# Mutations in an antibody Fv modelled against a DUF4258 protein

The target is a DUF4258 domain-containing protein from the Microgenomates group, or possibly one domain of it.

Target sequence: MNNKYGGLIWTDHVLSRMQERDIKQSDVLAAWRNPDSSRYNRSKRNWTYIRDFGKQKIGIIAKKNENNEWIMLSVWLKE

Starting Fv, numbered sequentially along each chain: VH: QVQLQESGPGLVKPSETLSLTCTVSGSSAINFFLHWVRQPPGKGLEGLGVIKGNGKARYNSALMSRVTISKDNSKSQVSLKMSSLTAADTAVYYCARFVPPFHIGVWGQGTTVTVSS VL: DIQMTQSPSSLSASLGDRVTISCSASQGEDVPLNWYQQKPDGTVKLLIYYDDELESGVPSRFSGSGSGTDYTLTISSLQPEDIATYYCQQSGNFLITFGGGTKLEIK

This is the structural model for those sequences.
């Protein structure tokens, strides 16, 4: 898994958690590009996206840094 | 590297159906959200609708009876159809790419449509 | 659909004036508000995103603020190149909605 993939920055923490949970970067990128719901947290300046793939849901928390780059802060999967 | 190009007729008659095409270059960009926005002469910007990468569309509720947005992945195109045209539909029509989460990141150059007898 | 009320619809101000433009939005908590500038030639540019973040290359005299459903675009010292129409924007369920616009002119 790459720290720069699909125009996003993936922290080592997120990639480690994804490996532990058998979550693919391509599935997360699909959820980022075509979410079913979104929520903006004003105090933290981050976004929550959720994509329902039917058998599973992928959730994402991401934030734009000062260099105009999107950072993946959290990823989860729920069956 | 996503580029958007609108095409279609510049002049159409009242009661007819407008058909516009947005050609998307930059490969997998067709898998993103795409919007149609218009601006009548001397008036404000108006969102017409959005189509997701999966082909699902949502429409401005004031126009939803007359507007259909669709995509053709084989041609990397998104289409706008608007029926029952009147002079009030005279506008510059733009396609635009939504950059997640919620701002427009790429605009097409726009195409002028005049609805006149 | 999100509904936004933008005021005033037009505004005349002198060079160097502090200008404020208001936007009242029907949805506030989970949808950020953006500001766009449309120059007289029709060119549309993003100025402010996520309520108060300045887009790259936008002069620091522009600022955004707001809470709840009420938002403000401020130009601290009006310059000749600021002649434009300004729009607030939100997206609810991914549908783009603009405010009615504020046409800014120089006295």
């Amino acid at each position: 898994m790459n720290n720069k993939y699909g125009g996003l920055i993936w922290t080592d923490h997120v990639l480690s958690r994804m490996q532990e949970r058998d979550i693919k970067q391509s599935d997360v990128l699909a959820a980022w590009r075509n979410p079913d719901s979104s929520r903006y947290n004003r105090s933290k300046r981050n976004w929550t996206y959720i994509r329902d793939f039917g058998k599973q849901k992928i959730g994402i928390i991401a934030k734009k840094n000062e260099n105009n780059e999107w950072i993946m802060l959290s990823v989860w999967l729920k069956e | 590297q996503v580029q958007l190009q609108e095409s279609g007729p510049g002049l159409v008659k009242p009661s007819e159906t407008l058909s516009l095409t947005c050609t998307v270059s930059g490969s997998s960009a067709i898998n993103f959200f795409l919007h149609w926005v218009r601006q009548p002469p001397g008036k404000g910007l108006e969102g017409l609708g959005v189509i997701k990468g999966n082909g699902k569309a949502r429409y401005n509720s004031a126009l939803m009876s007359r507007v259909t947005i669709s995509k053709d992945n084989s041609k990397s195109q998104v289409s706008l159809k608007m029926s029952s045209l009147t002079a009030a539909d005279t506008a510059v029509y733009y396609c635009a790419r939504f950059v997640p989460p919620f701002h427009i990141g790429v605009w097409g150059q726009g195409t002028t449509v005049t609805v006149s007898s | 659909d999100i509904q936004m009320t933008q005021s005033p619809s037009s505004l005349s101000a002198s060079l160097g004036d502090r200008v404020t433009i208001s936007c009242s939005a029907s949805q506030g908590e989970d949808v950020p508000l953006n500001w766009y500038q449309q120059k007289p030639d029709g060119t549309v540019k993003l100025l402010i995103y996520y309520d108060d973040e300045l887009e790259s290359g936008v002069p620091s005299r522009f600022s955004g603020s707001g809470s709840g459903t009420d938002y403000t675009l401020t130009i601290s010292s009006l310059q000749p190149e600021d002649i434009a129409t300004y729009y607030c924007q939100q997206s609810g369920n991914f549908l783009i909605t603009f405010g009615g616009g504020t046409k800014l002119e120089i006295k």

All structures and effects on binding described here are computed estimates, not measurements.

## Light D30N/D51N

The light D30N/D51N variant, modelled with the target, is seemingly a far weaker binder, and the starting design remains the template. In that design, light D30 forms a salt bridge with target R39 and a backbone hydrogen bond with target Y40, while light D51 pairs with target R42. The candidate cannot be placed reliably. Asparagine keeps aspartate's size without its charge, suggesting that at least one salt bridge matters.

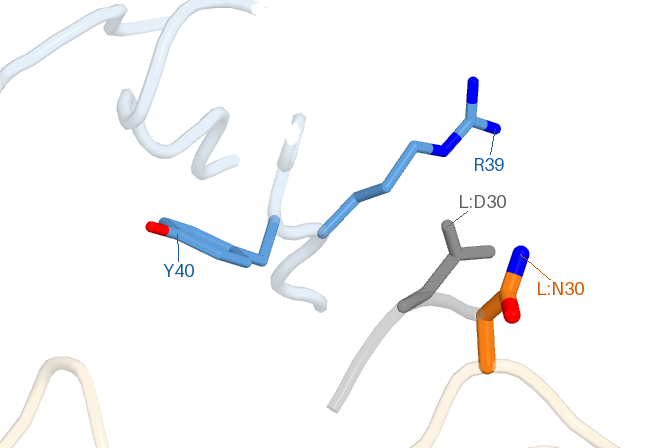
Light D30N beside target R39 and Y40, with the old side chain gray, the new one orange and target residues blue. In every panel, a dashed line is a polar contact in that particular model; some don't hold up in repeat predictions, and the text doesn't count them.

## Heavy P100W/P101I/H103W/light P32I

Heavy P100W/P101I/H103W/light P32I makes for a much worse predicted binder and is discarded. In the template's CDR-H3, heavy P100 grazes target Y49 and W70, heavy P101 rests against target W47 and Y49, and heavy H103 has no stable contact. Light P32 meets target Y40 and W47. No dependable complex emerges, perhaps because replacing three prolines with bulkier residues disturbs loops fitted to this aromatic surface.

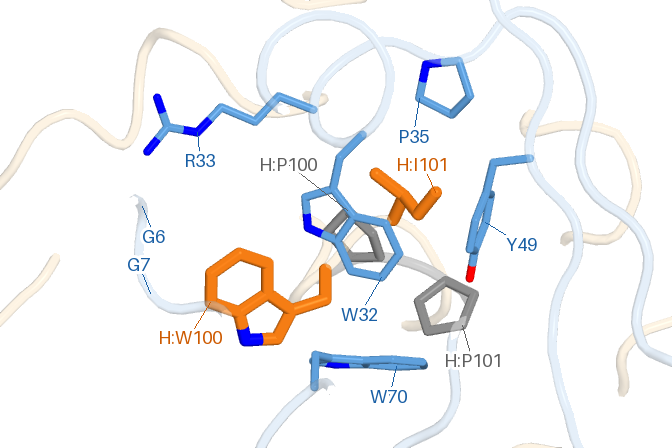
Heavy P100W/P101I near target W32, R33, P35, Y49 and W70.

## Heavy K52L/light P32F/Y50L/D52L

The computed outcome of heavy K52L/light P32F/Y50L/D52L is a loss of binding, so the template stands. The leucines remove the salt bridges from heavy K52 to target D36 and from light D52 to target R45, along with the light Y50 ring against target W47 and W70. Light P32 also grows considerably. The resulting pose is uncertain, and no single mutation can be blamed.

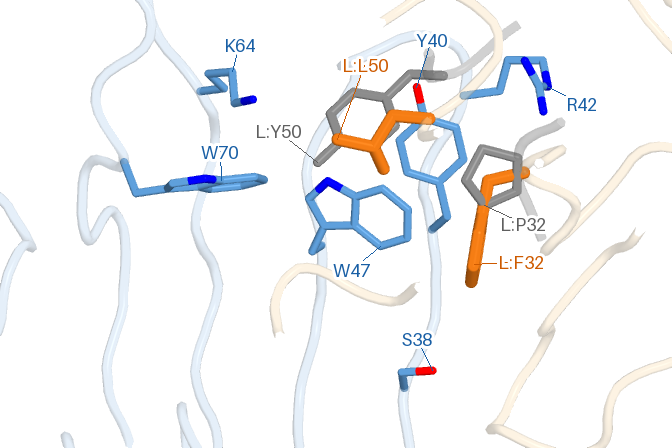
Light P32F/Y50L among target S38, Y40, R42, W47, K64 and W70.

## Heavy N54D/light E29L

Heavy N54D/light E29L appears to improve predicted binding and becomes the template. In CDR-H2, heavy N54 only brushes target N34, whereas aspartate lies against it and adds a hydrogen bond through the backbone, despite the nearby like charge of target D36. Light position 29 keeps its backbone bond to target R42. Heavy K56 and R58 now engage target D36, and heavy P101 reaches target W32. A better-seated CDR-H2 could explain the gain, although neither mutation is tested alone.

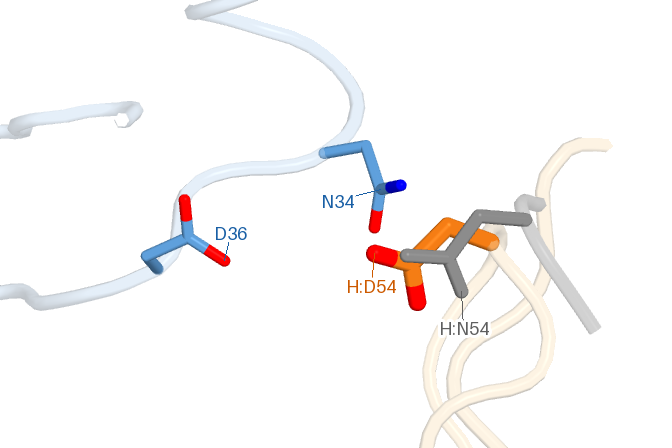
Heavy N54D next to target N34 and D36.

## Heavy F102E

The heavy F102E variant is expected to bind more avidly than the template and replaces it. Phenylalanine lies against target W70; glutamate keeps that contact and adds a salt bridge to target K64, which light E53 gives up. Light V31 also gains contact with target W47. The position seems suited to an acid long enough to pass the tryptophan and reach the lysine.

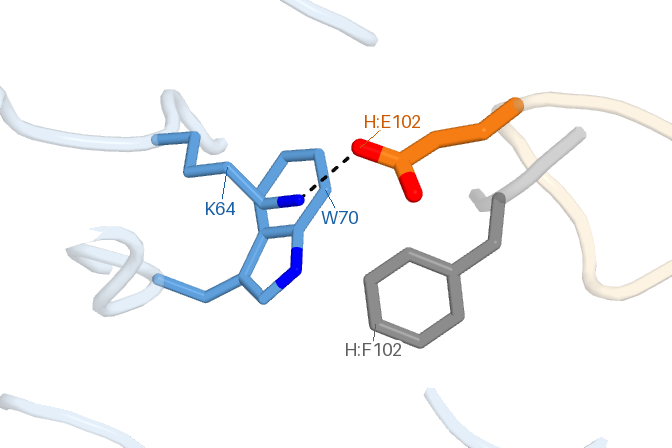
Heavy F102E with target K64 and W70.

## Heavy F33L/G53A/light D30G/P32V

In the heavy F33L/G53A/light D30G/P32V variant, modelled recognition is far poorer, and it is dropped. Leucine loses the hold of heavy F33 on target N34 and P35. Glycine at light 30 keeps the backbone bond to target Y40 but no longer reaches target R39, and heavy E102 leaves target W70. Heavy A53 and light V32 preserve their predecessors' contacts. The lost packing plausibly contributes, though the valine may also alter CDR-L1's shape.

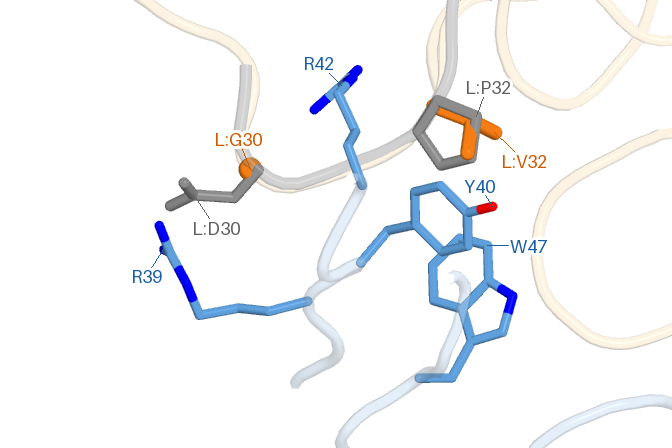
Light D30G/P32V facing target R39, Y40, R42 and W47.

## Heavy P100H/light Y50K

Heavy P100H/light Y50K is seemingly a weaker binder in the model and is not kept. Histidine improves on proline's marginal contact, meeting target W32 and Y49 and hydrogen bonding to the W32 backbone. Lysine at light 50 still touches target Y40 but loses tyrosine's packing and hydrogen bond with target W47. Light V31 also leaves W47, although heavy E102 reaches it. Losing the ring may outweigh what histidine adds.

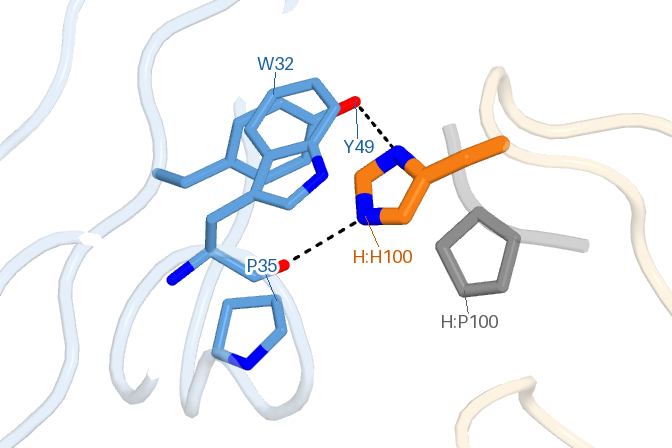
Heavy P100H near target W32, P35 and Y49.

## Light P32F

Light P32F alone makes for a far worse predicted binder, leaving the template unchanged. Proline nestles against target Y40 and W47, while the phenylalanine candidate finds no reliable pose. This site probably needs a compact residue that also restrains the loop, consistent with the losses in every candidate that replaces this proline.

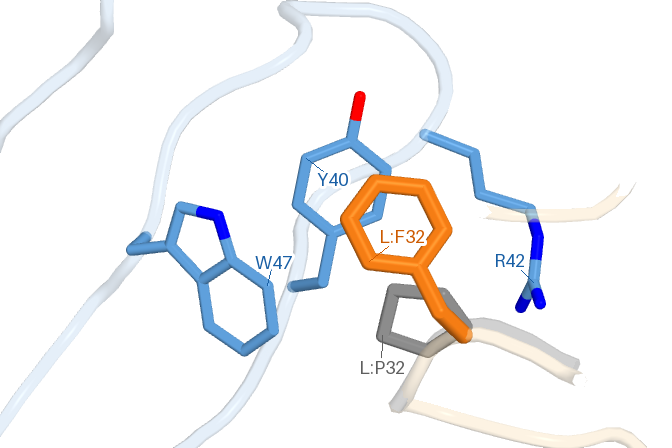
Light P32F beside target Y40, R42 and W47.

## Heavy H103P/light D30N

The predicted outcome of heavy H103P/light D30N is a gain in binding, and both mutations carry forward. Light N30 gives up the salt bridge to target R39 but keeps the packing and the backbone bond to target Y40. Heavy 103 has no lasting contact either way, and heavy E102 slips off target W70. These contacts do not explain the gain, though proline might stiffen CDR-H3. With D30N tolerated here, D51N becomes the likelier cause of the first candidate's loss.

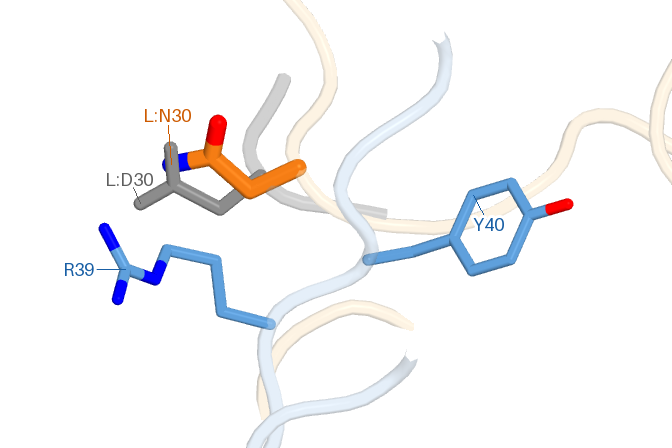
Light D30N with target R39 and Y40.

## Heavy G53P/G105D/light V31S/S91D

Heavy G53P/G105D/light V31S/S91D appears to improve modelled binding and becomes the template. Heavy P53 trades glycine's backbone bond to target N34 for packing, and heavy D54 now bonds to N34 through its side chain. Light S31 keeps the backbone bond to target R42 but loses target W47, while light F94 gains target Y49. Heavy F33 leaves target N34, and heavy K56 loses its bridge to target D36. Neither new aspartate makes steady contact, and the credit cannot be apportioned.

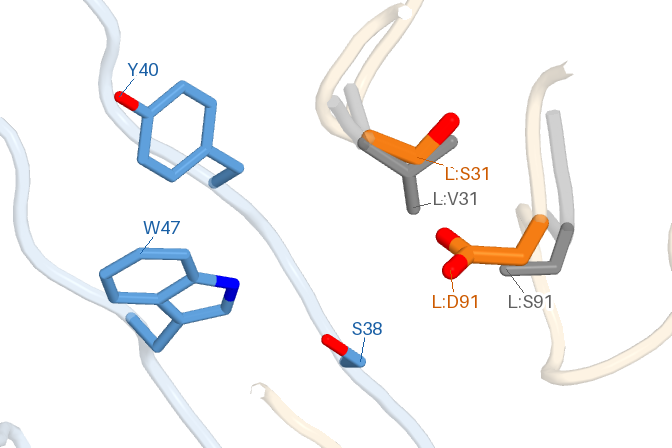
Light V31S/S91D near target S38, Y40 and W47.

## Heavy P101E/light S31D

The heavy P101E/light S31D variant is predicted to bind far less avidly than the template and is set aside. Heavy P101 sits among target W32, W47, Y49 and W70; glutamate keeps much of that packing and hydrogen bonds to Y49. Light D31 adds a bond to target S38 and contact with target W47, while light F94 loses target Y49 and light Y71 loses packing with target R42. Burying charges among aromatic rings may cost more than the new hydrogen bonds repay.

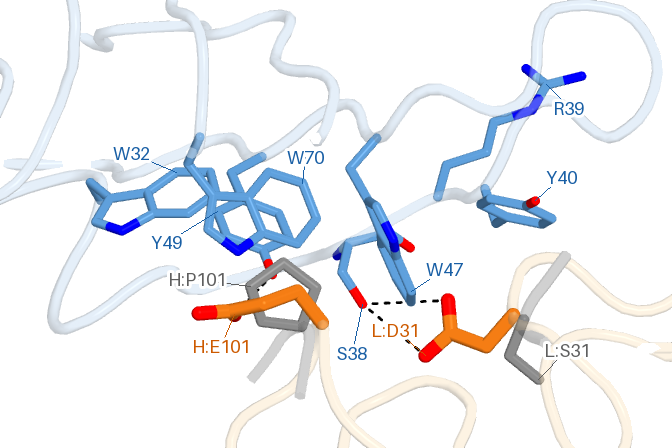
Heavy P101E/light S31D among target W32, S38, R39, Y40, W47, Y49 and W70.

## Heavy L34W/A57T/R58K/F98Q

In the heavy L34W/A57T/R58K/F98Q variant, computed recognition is essentially intact, and the template is retained. Heavy 34, 57 and 98 make no steady contact before or after, and lysine at heavy 58 reproduces arginine's bond to the target D36 backbone. Heavy K56 regains its bridge to D36, while light F94 loses touch with it and heavy K52 nears the like-charged target R51. These shifts may roughly cancel.

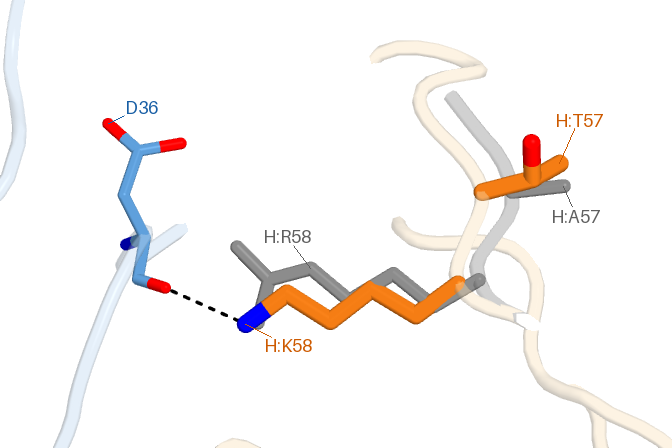
Heavy A57T/R58K near target D36.

## Heavy F33Y/light F94L

Modelled in the complex, heavy F33Y/light F94L is seemingly a much weaker binder and is discarded. Tyrosine keeps target P35, adds target N34 and hydrogen bonds to the P35 backbone, a bond that heavy K52 loses. In CDR-L3, light F94 covers target P35 through S38 and Y49, whereas leucine misses D36 and Y49. Either the smaller footprint or the displaced lysine bond could be responsible.

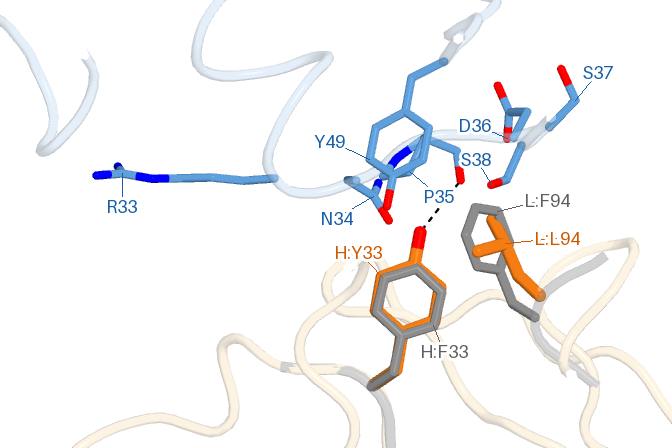
Heavy F33Y/light F94L along target R33 through S38 and Y49.

## Light L29V/D52Q

Light L29V/D52Q makes for an essentially unchanged predicted binder, so the template stays. Valine keeps the bond to target R42, which needs only the light 29 backbone. Glutamine reduces the light D52 salt bridge with target R45 to a glancing contact, perhaps tolerated because light E53 also pairs with that arginine.

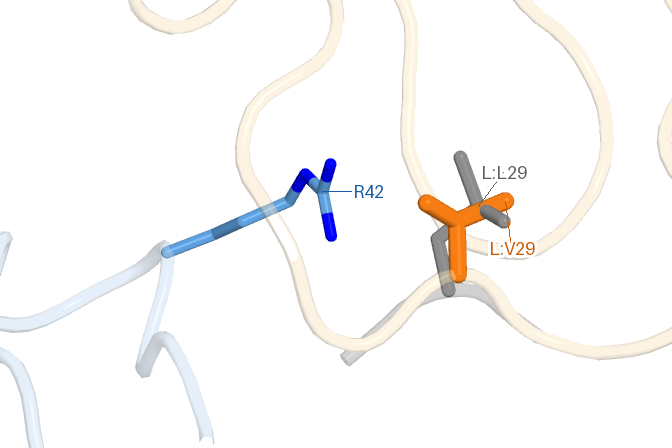
Light L29V beside target R42.

## Heavy F33D/E102H/light S31G/F94V

The expected outcome of heavy F33D/E102H/light S31G/F94V is a large loss of binding, and it is not adopted. The mutations remove both phenylalanine rings from around target P35 and the heavy E102 acid that bonds to target K64 and W70. Glycine may also loosen the light 31 backbone at target R42. No trustworthy pose remains to separate these effects.

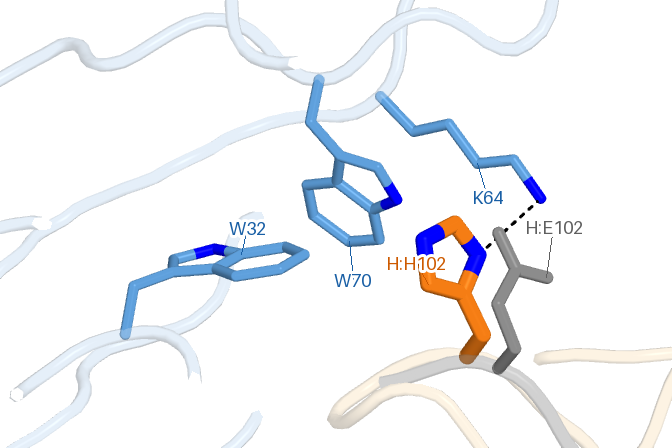
Heavy E102H near target W32, K64 and W70.

## The final design and the target's preferences

The best design carries heavy G53P/N54D/F102E/H103P/G105D and light E29L/D30N/V31S/S91D. It is predicted to bind far better than the starting Fv, with a confidently modelled interface.

Final sequence: VH: QVQLQESGPGLVKPSETLSLTCTVSGSSAINFFLHWVRQPPGKGLEGLGVIKPDGKARYNSALMSRVTISKDNSKSQVSLKMSSLTAADTAVYYCARFVPPEPIDVWGQGTTVTVSS VL: DIQMTQSPSSLSASLGDRVTISCSASQGLNSPLNWYQQKPDGTVKLLIYYDDELESGVPSRFSGSGSGTDYTLTISSLQPEDIATYYCQQDGNFLITFGGGTKLEIK

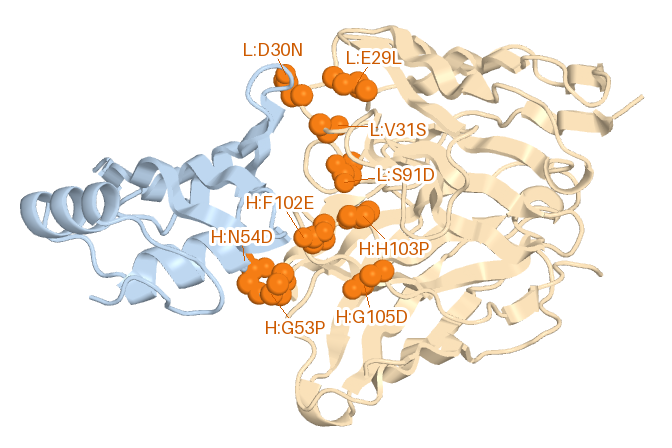
The final complex, with the target pale blue, the binder pale orange and side chains that differ from the start as orange spheres.

The predictions favor compact, rigid residues against the target's aromatic surface: proline at light 32 for target Y40 and W47, and at heavy 101 for target W32, W47, Y49 and W70. They also favor rings at light Y50, against target W47, and at heavy F33 and light F94, around target P35. Heavy P53 and D54 meet target N34, while heavy K52 and R58 hold target D36.

Acids are favored where they meet a basic partner, most clearly heavy E102 with target K64 and probably light D51 with target R42. The charges at light 30 and 52 appear dispensable, and light 29 to 31 bond largely through their backbone.

The predictions argue most directly against bulk at light 32. Evidence from combined mutations also discourages burying charge in the aromatic patch or replacing the rings that contact the target, even when new hydrogen bonds form.